The target is ACR from Euryarchaeota: MSSHDLSKMFDKLTYQRNFFELSRGLMFRKDITGSNEAYIFVLNRERKAAITMLFVFFSIDVIWLDSKFEVIDSKENVKSFSFHTGHKGKAKYFIEMPLGAIKKHKIKIGDKIIFPV

The starting antibody Fv, with VH and VL each numbered sequentially: VH: QVQLVQSGAEVKKPGSSVKVSCKASGGTYIHYADSWVRQAPGQGLEYLGYIDNYFGETNYNEKFKGRVTITADKSTSTAYMELSSLRSEDTAVYYCARFLFREDGKNGGLEVWGQGTMVTVSS VL: DVVMTQSPLSLPVTLGQPASISCRSSQSLSNSEGDAFLNWFQQRPGQSPRRLIYKASNRDSGVPDRFSGSGSGTDFTLKISRVEAEDVGVYYCMQMMYPPMTFGQGTKLEIK

All structures and outcomes here are computational predictions, untested by experiment.

## Design 1

Q: VL N31 hydrogen-bonds to the backbone of target F57, and VL P99 rests on target F28. What follows from N to I at position 31 with P to L at position 99?

A: The pair is predicted to impair binding, so the start remains the baseline. No reliable pose emerges. Isoleucine cannot make that side-chain hydrogen bond, but either mutation could be responsible.

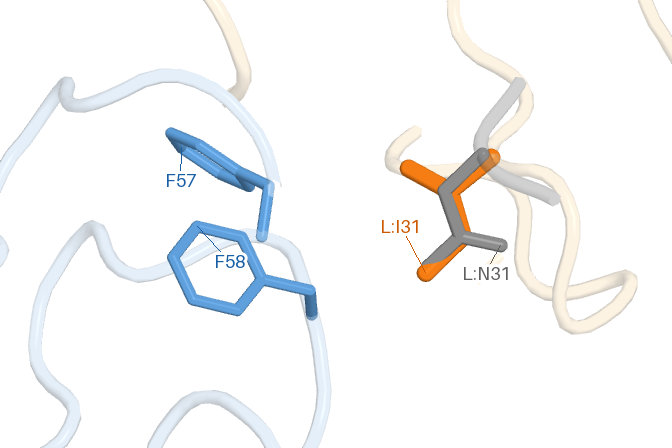
VL N to I at position 31 near target F57 and F58, with the old side chain gray, the new orange and the target blue. Here and below, any dashes link polar atoms that lie close in one sampled model; the description keeps to bonds found in a majority of the models.

## Design 2

Q: VH F99, in CDR-H3, lies against target L54 and F55. How does F to T at position 99 fare?

A: It is predicted to boost binding and becomes the baseline. T99 meets target F81, VH H31 gains a hydrogen bond to target T52, and VL M96 reaches target F55, though some contacts elsewhere disappear. A smaller residue may let the surfaces settle together differently.

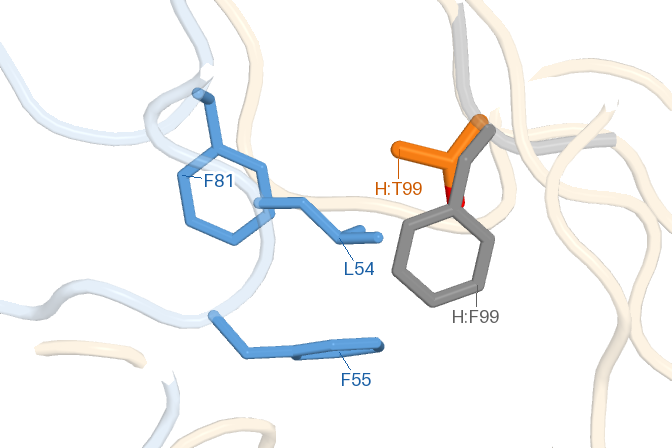
VH F to T at position 99, with target L54, F55 and F81.

## Design 3

Q: VL N31 bonds to the target's F57 backbone, while VL E33 hydrogen-bonds to target S59, touches L99 and sits near the like-charged D31. What about N to Q at position 31 with E to S at position 33?

A: This design is predicted to bind worse, and its placement is uncertain. Changing both side-chain lengths may cost more in hydrogen bonds than removing the repulsion repays.

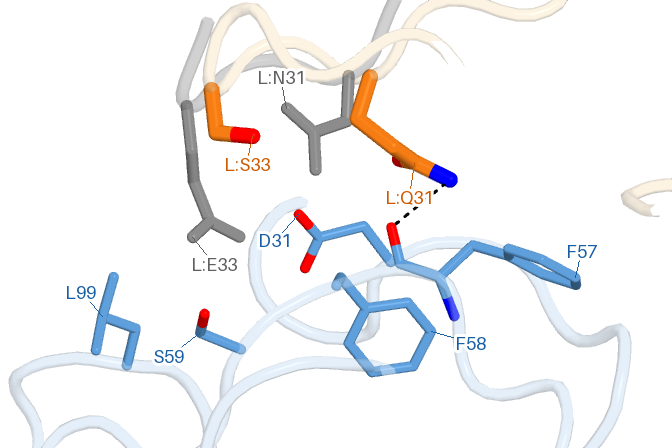
VL N to Q at position 31 and E to S at position 33, near target D31, F57 and S59.

## Design 4

Q: VH G105 only grazes target S80, F81 and S82. What does G to I at position 105 do?

A: It is predicted to diminish binding sharply. There is no dependable structure, but CDR-H3 may need glycine's small size or backbone freedom.

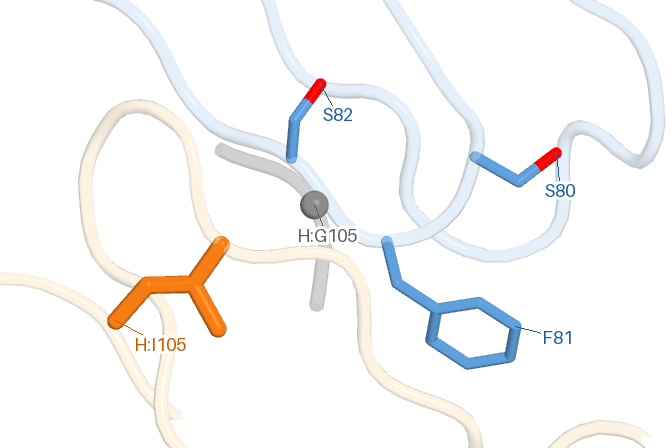
VH G to I at position 105, overlaid on the baseline pose beside target S80, F81 and S82.

## Design 5

Q: VL F37 sits against target F57, S80 and F81. What happens with F to M at position 37?

A: The mutation is predicted to be strongly deleterious, and the complex cannot be placed reliably. Flexible methionine is probably a poor substitute for a flat ring beside two aromatic partners.

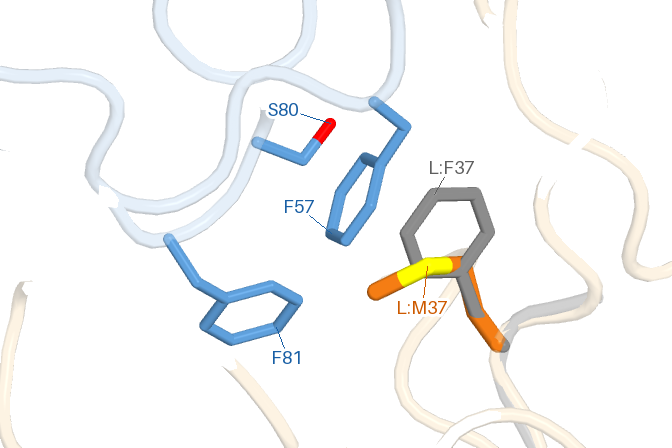
VL F to M at position 37, overlaid on the baseline pose with target F57, S80 and F81.

## Design 6

Q: VH H31 hydrogen-bonds to target T52 and touches L54 and F83; VL E33 engages target S59 and L99. How does VH H to S at position 31 fare with VL E to N at position 33?

A: The combination ranks worse. VH S31 retains only target F83, and VL N33 only a hydrogen bond to target S59. Shorter reach plausibly hurts, though the two effects cannot be separated.

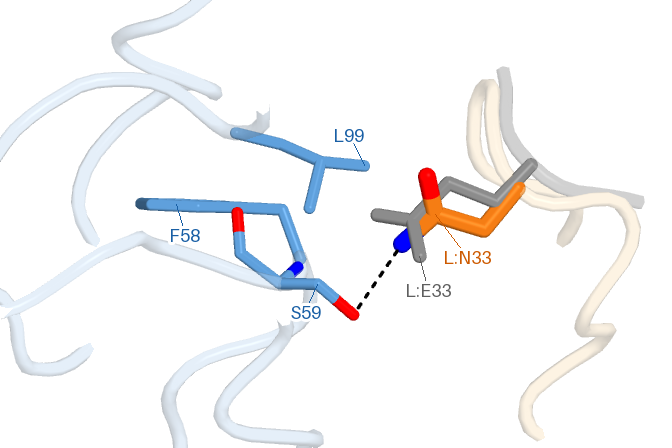
VL E to N at position 33, with target F58, S59 and L99.

## Design 7

Q: VL S32 makes only faint contact with target D31. What is the effect of S to N at position 32?

A: It is predicted to impair binding. N32 hydrogen-bonds to target D31 and the S59 backbone and touches F58, but VL E33 loses its bond to that backbone, and CDR-H2 loses contacts with target T52 and F83. The gains may simply displace more useful interactions.

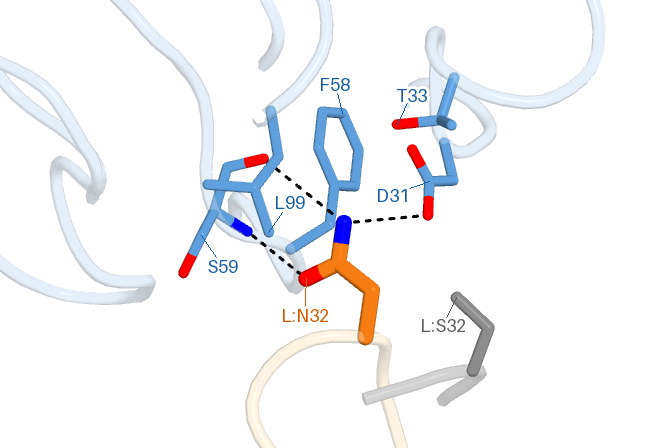
VL S to N at position 32, with target D31, F58 and S59.

## Design 8

Q: VH F101 contacts target L54, F81 and S82, and VL M97 contacts target F57. What comes of VH F to L at position 101 with VL M to I at position 97?

A: The pair is predicted to improve binding greatly, and both enter the baseline. L101 keeps the old partners and adds target T52 and F83, while I97 stays on F57. Branched leucine may fit this largely hydrophobic patch better, although neither mutation is tested alone.

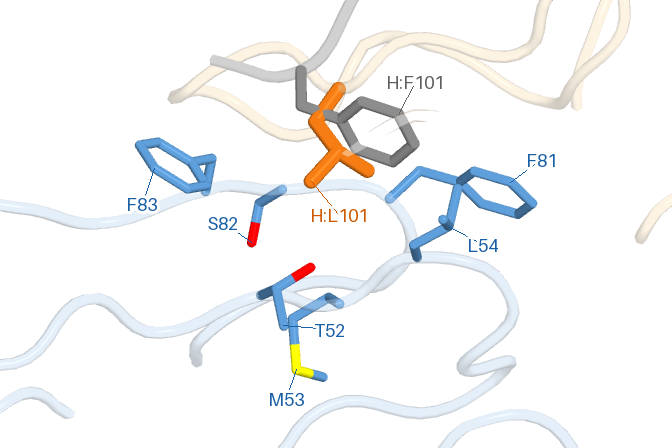
VH F to L at position 101, among target T52, L54, F81 and F83.

## Design 9

Q: VH Y54 touches target L22, and VH L101 spans target T52, L54 and F81 through F83. What about Y to W at position 54 with L to S at position 101?

A: Together they are predicted to be neutral, and the baseline stands. W54 meets target A50, S101 keeps only target L54, and VH T99 gains target F55. Gains and losses may cancel.

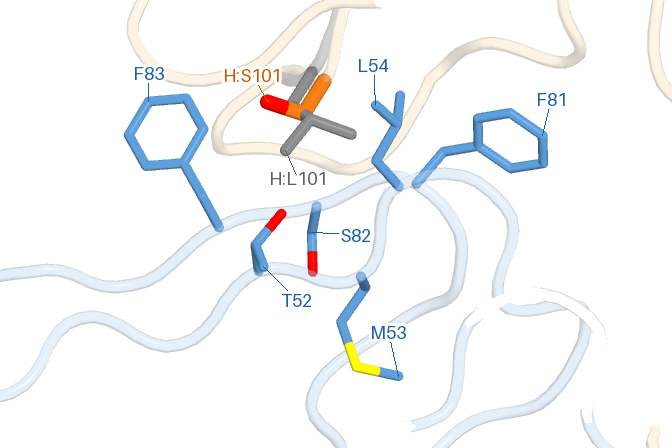
VH L to S at position 101, among target T52, L54, F81 and F83.

## Design 10

Q: VH E103 lightly brushes target S82 and F83. How does E to L at position 103 fare?

A: It ranks far worse and yields no trustworthy pose. The sparse contacts do not explain so large an effect.

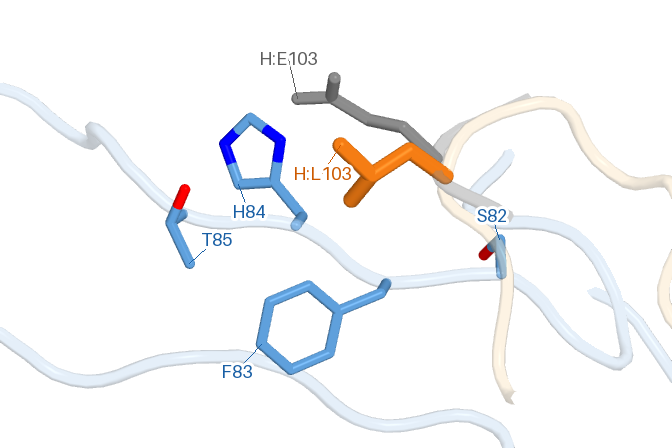
VH E to L at position 103, overlaid on the baseline pose near target S82, F83 and H84.

## Design 11

Q: VH H31 touches target L22 and L54 and hydrogen-bonds to T52, which VH L101 also reaches. What follows from H to S at position 31 with L to V at position 101?

A: The design is predicted to bind worse. S31 keeps the hydrogen bond but loses the packing, and V101 no longer reaches target T52. Two smaller side chains probably leave this region underfilled.

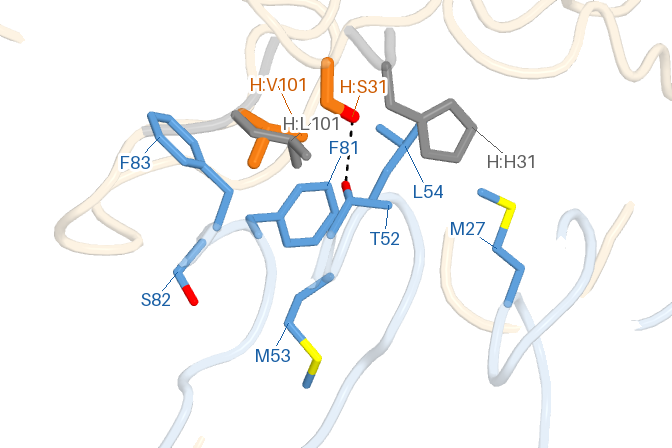
VH H to S at position 31 and L to V at position 101, with target T52, L54 and F83.

## Design 12

Q: VH G105 skims target S80 through S82. What does G to Y at position 105 do?

A: It is predicted to diminish binding. Tyrosine reaches target K79, but the backbone hydrogen bond between VH R102 and target F81 disappears, suggesting that the loop shifts to accommodate the ring.

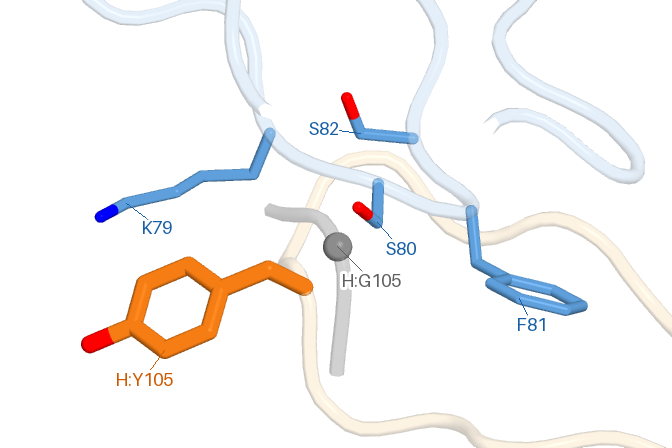
VH G to Y at position 105, with target K79 through S82.

## Design 13

Q: VH R102 bonds to target F81, backbone to backbone. What happens with R to L at position 102?

A: The mutation is predicted to be deleterious. The bond survives and VH H31 gains target F83, so the contacts leave this result unexplained.

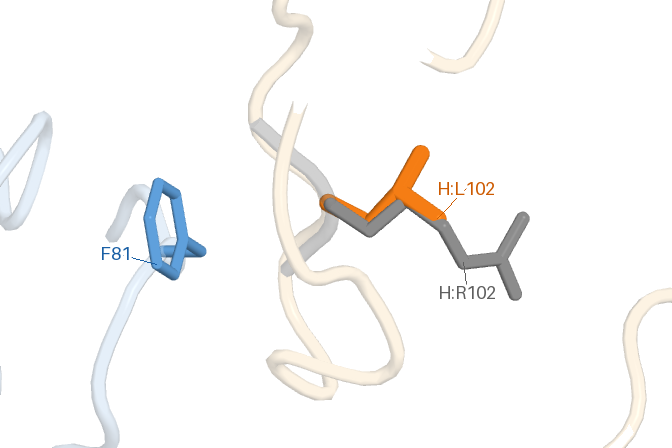
VH R to L at position 102, beside target F81.

## Design 14

Q: VH F55, in CDR-H2, leans on target L22, S23 and R24. What is the effect of F to N at position 55?

A: It is predicted to boost binding and joins the baseline. N55 lies against the target helix at F19, F20 and S23, hydrogen-bonding to S23. VH Y54 and E57 gain contacts with target S23 and F20, respectively. The compact amide probably lets the loop approach the helix more closely.

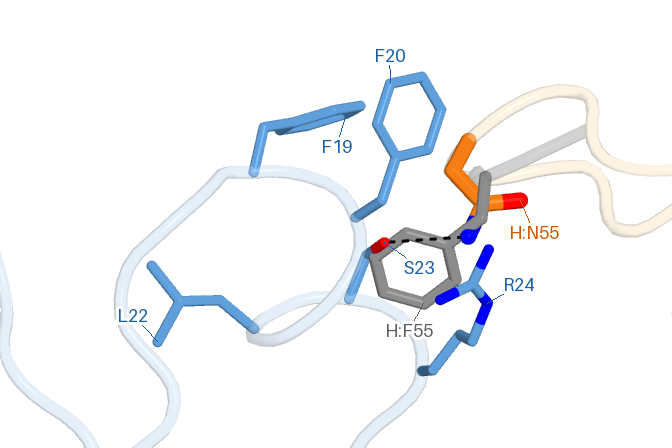
VH F to N at position 55, with target F19, F20 and S23.

## Design 15

Q: VH T99 touches target L54 and F81. How does T to M at position 99 fare?

A: It ranks worse. M99 contacts target F55 instead, while VL M96 loses target F55 and F57. Like the original phenylalanine, methionine may crowd out this VL residue.

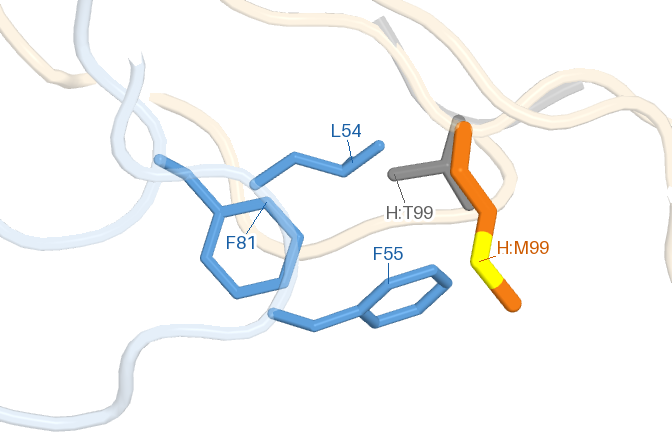
VH T to M at position 99, with target L54, F55 and F81.

## Design 16

Q: VH G105 still has little contact with target S80 through S82. What comes of G to E at position 105?

A: It is predicted to impair binding severely, although glutamate reaches the oppositely charged target K79. Aliphatic, aromatic and acidic replacements all rank below glycine, pointing to a constraint on space or loop shape.

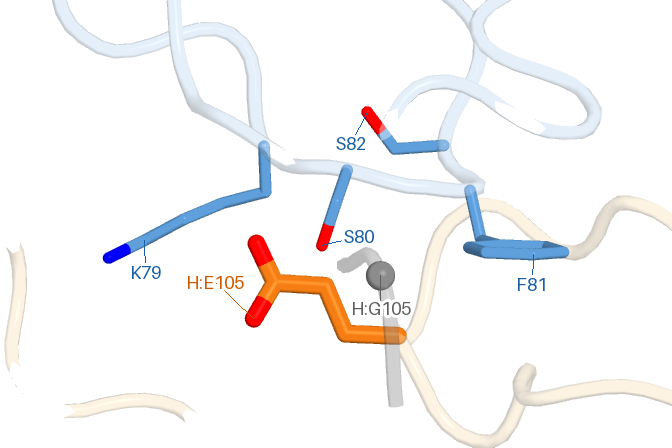
VH G to E at position 105, with target K79 through S82.

## Design 17

Q: VL I97 rests on target F57. What does I to S at position 97 do?

A: It is predicted to be neutral, so the baseline keeps isoleucine. Serine still touches F57, suggesting that hydrophobic bulk matters little here.

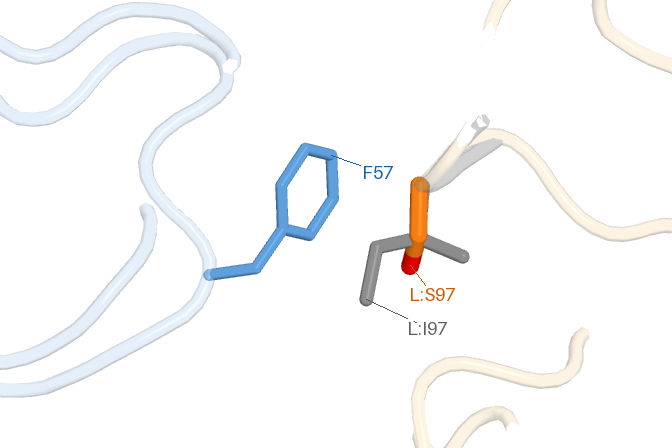
VL I to S at position 97, beside target F57.

## What the predictions favor

Design 14 is the best overall and is predicted to bind far better than the start. It carries VH N55, T99 and L101 with VL I97: VH: QVQLVQSGAEVKKPGSSVKVSCKASGGTYIHYADSWVRQAPGQGLEYLGYIDNYNGETNYNEKFKGRVTITADKSTSTAYMELSSLRSEDTAVYYCARTLLREDGKNGGLEVWGQGTMVTVSS VL: DVVMTQSPLSLPVTLGQPASISCRSSQSLSNSEGDAFLNWFQQRPGQSPRRLIYKASNRDSGVPDRFSGSGSGTDFTLKISRVEAEDVGVYYCMQMIYPPMTFGQGTKLEIK

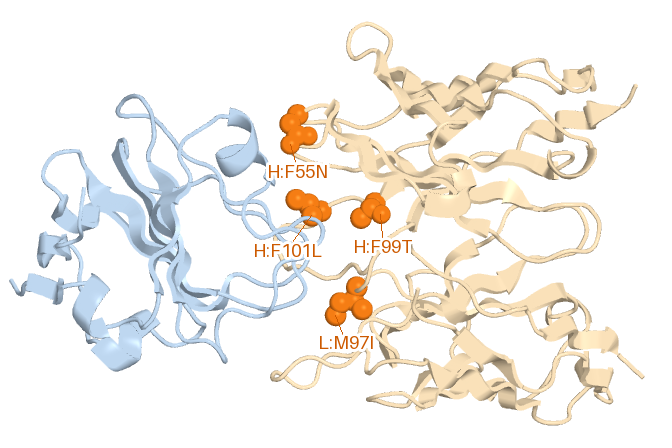
The final complex, with the target pale blue, the binder pale orange and side chains that differ from the start as orange spheres.

Against the target's hydrophobic loop residues L54, F55, F57, F81 and F83, the predictions favor fit over bulk: compact threonine at VH 99, an aromatic ring at VL 37 and, on evidence from paired mutations, leucine at VH 101.

Around that core they favor polar side chains of suitable reach. VH N55 bonds to target S23, beside a salt bridge from VH E57 to target R24. Paired mutations also support keeping VH H31 against target T52, and VL N31 and E33 against target F57 and S59. VL 97 appears tolerant.

The predictions disfavor enlarging VH 99 or VL S32, putting leucine in place of VH R102 or E103, and replacing VH G105, even when the new side chain gains a contact.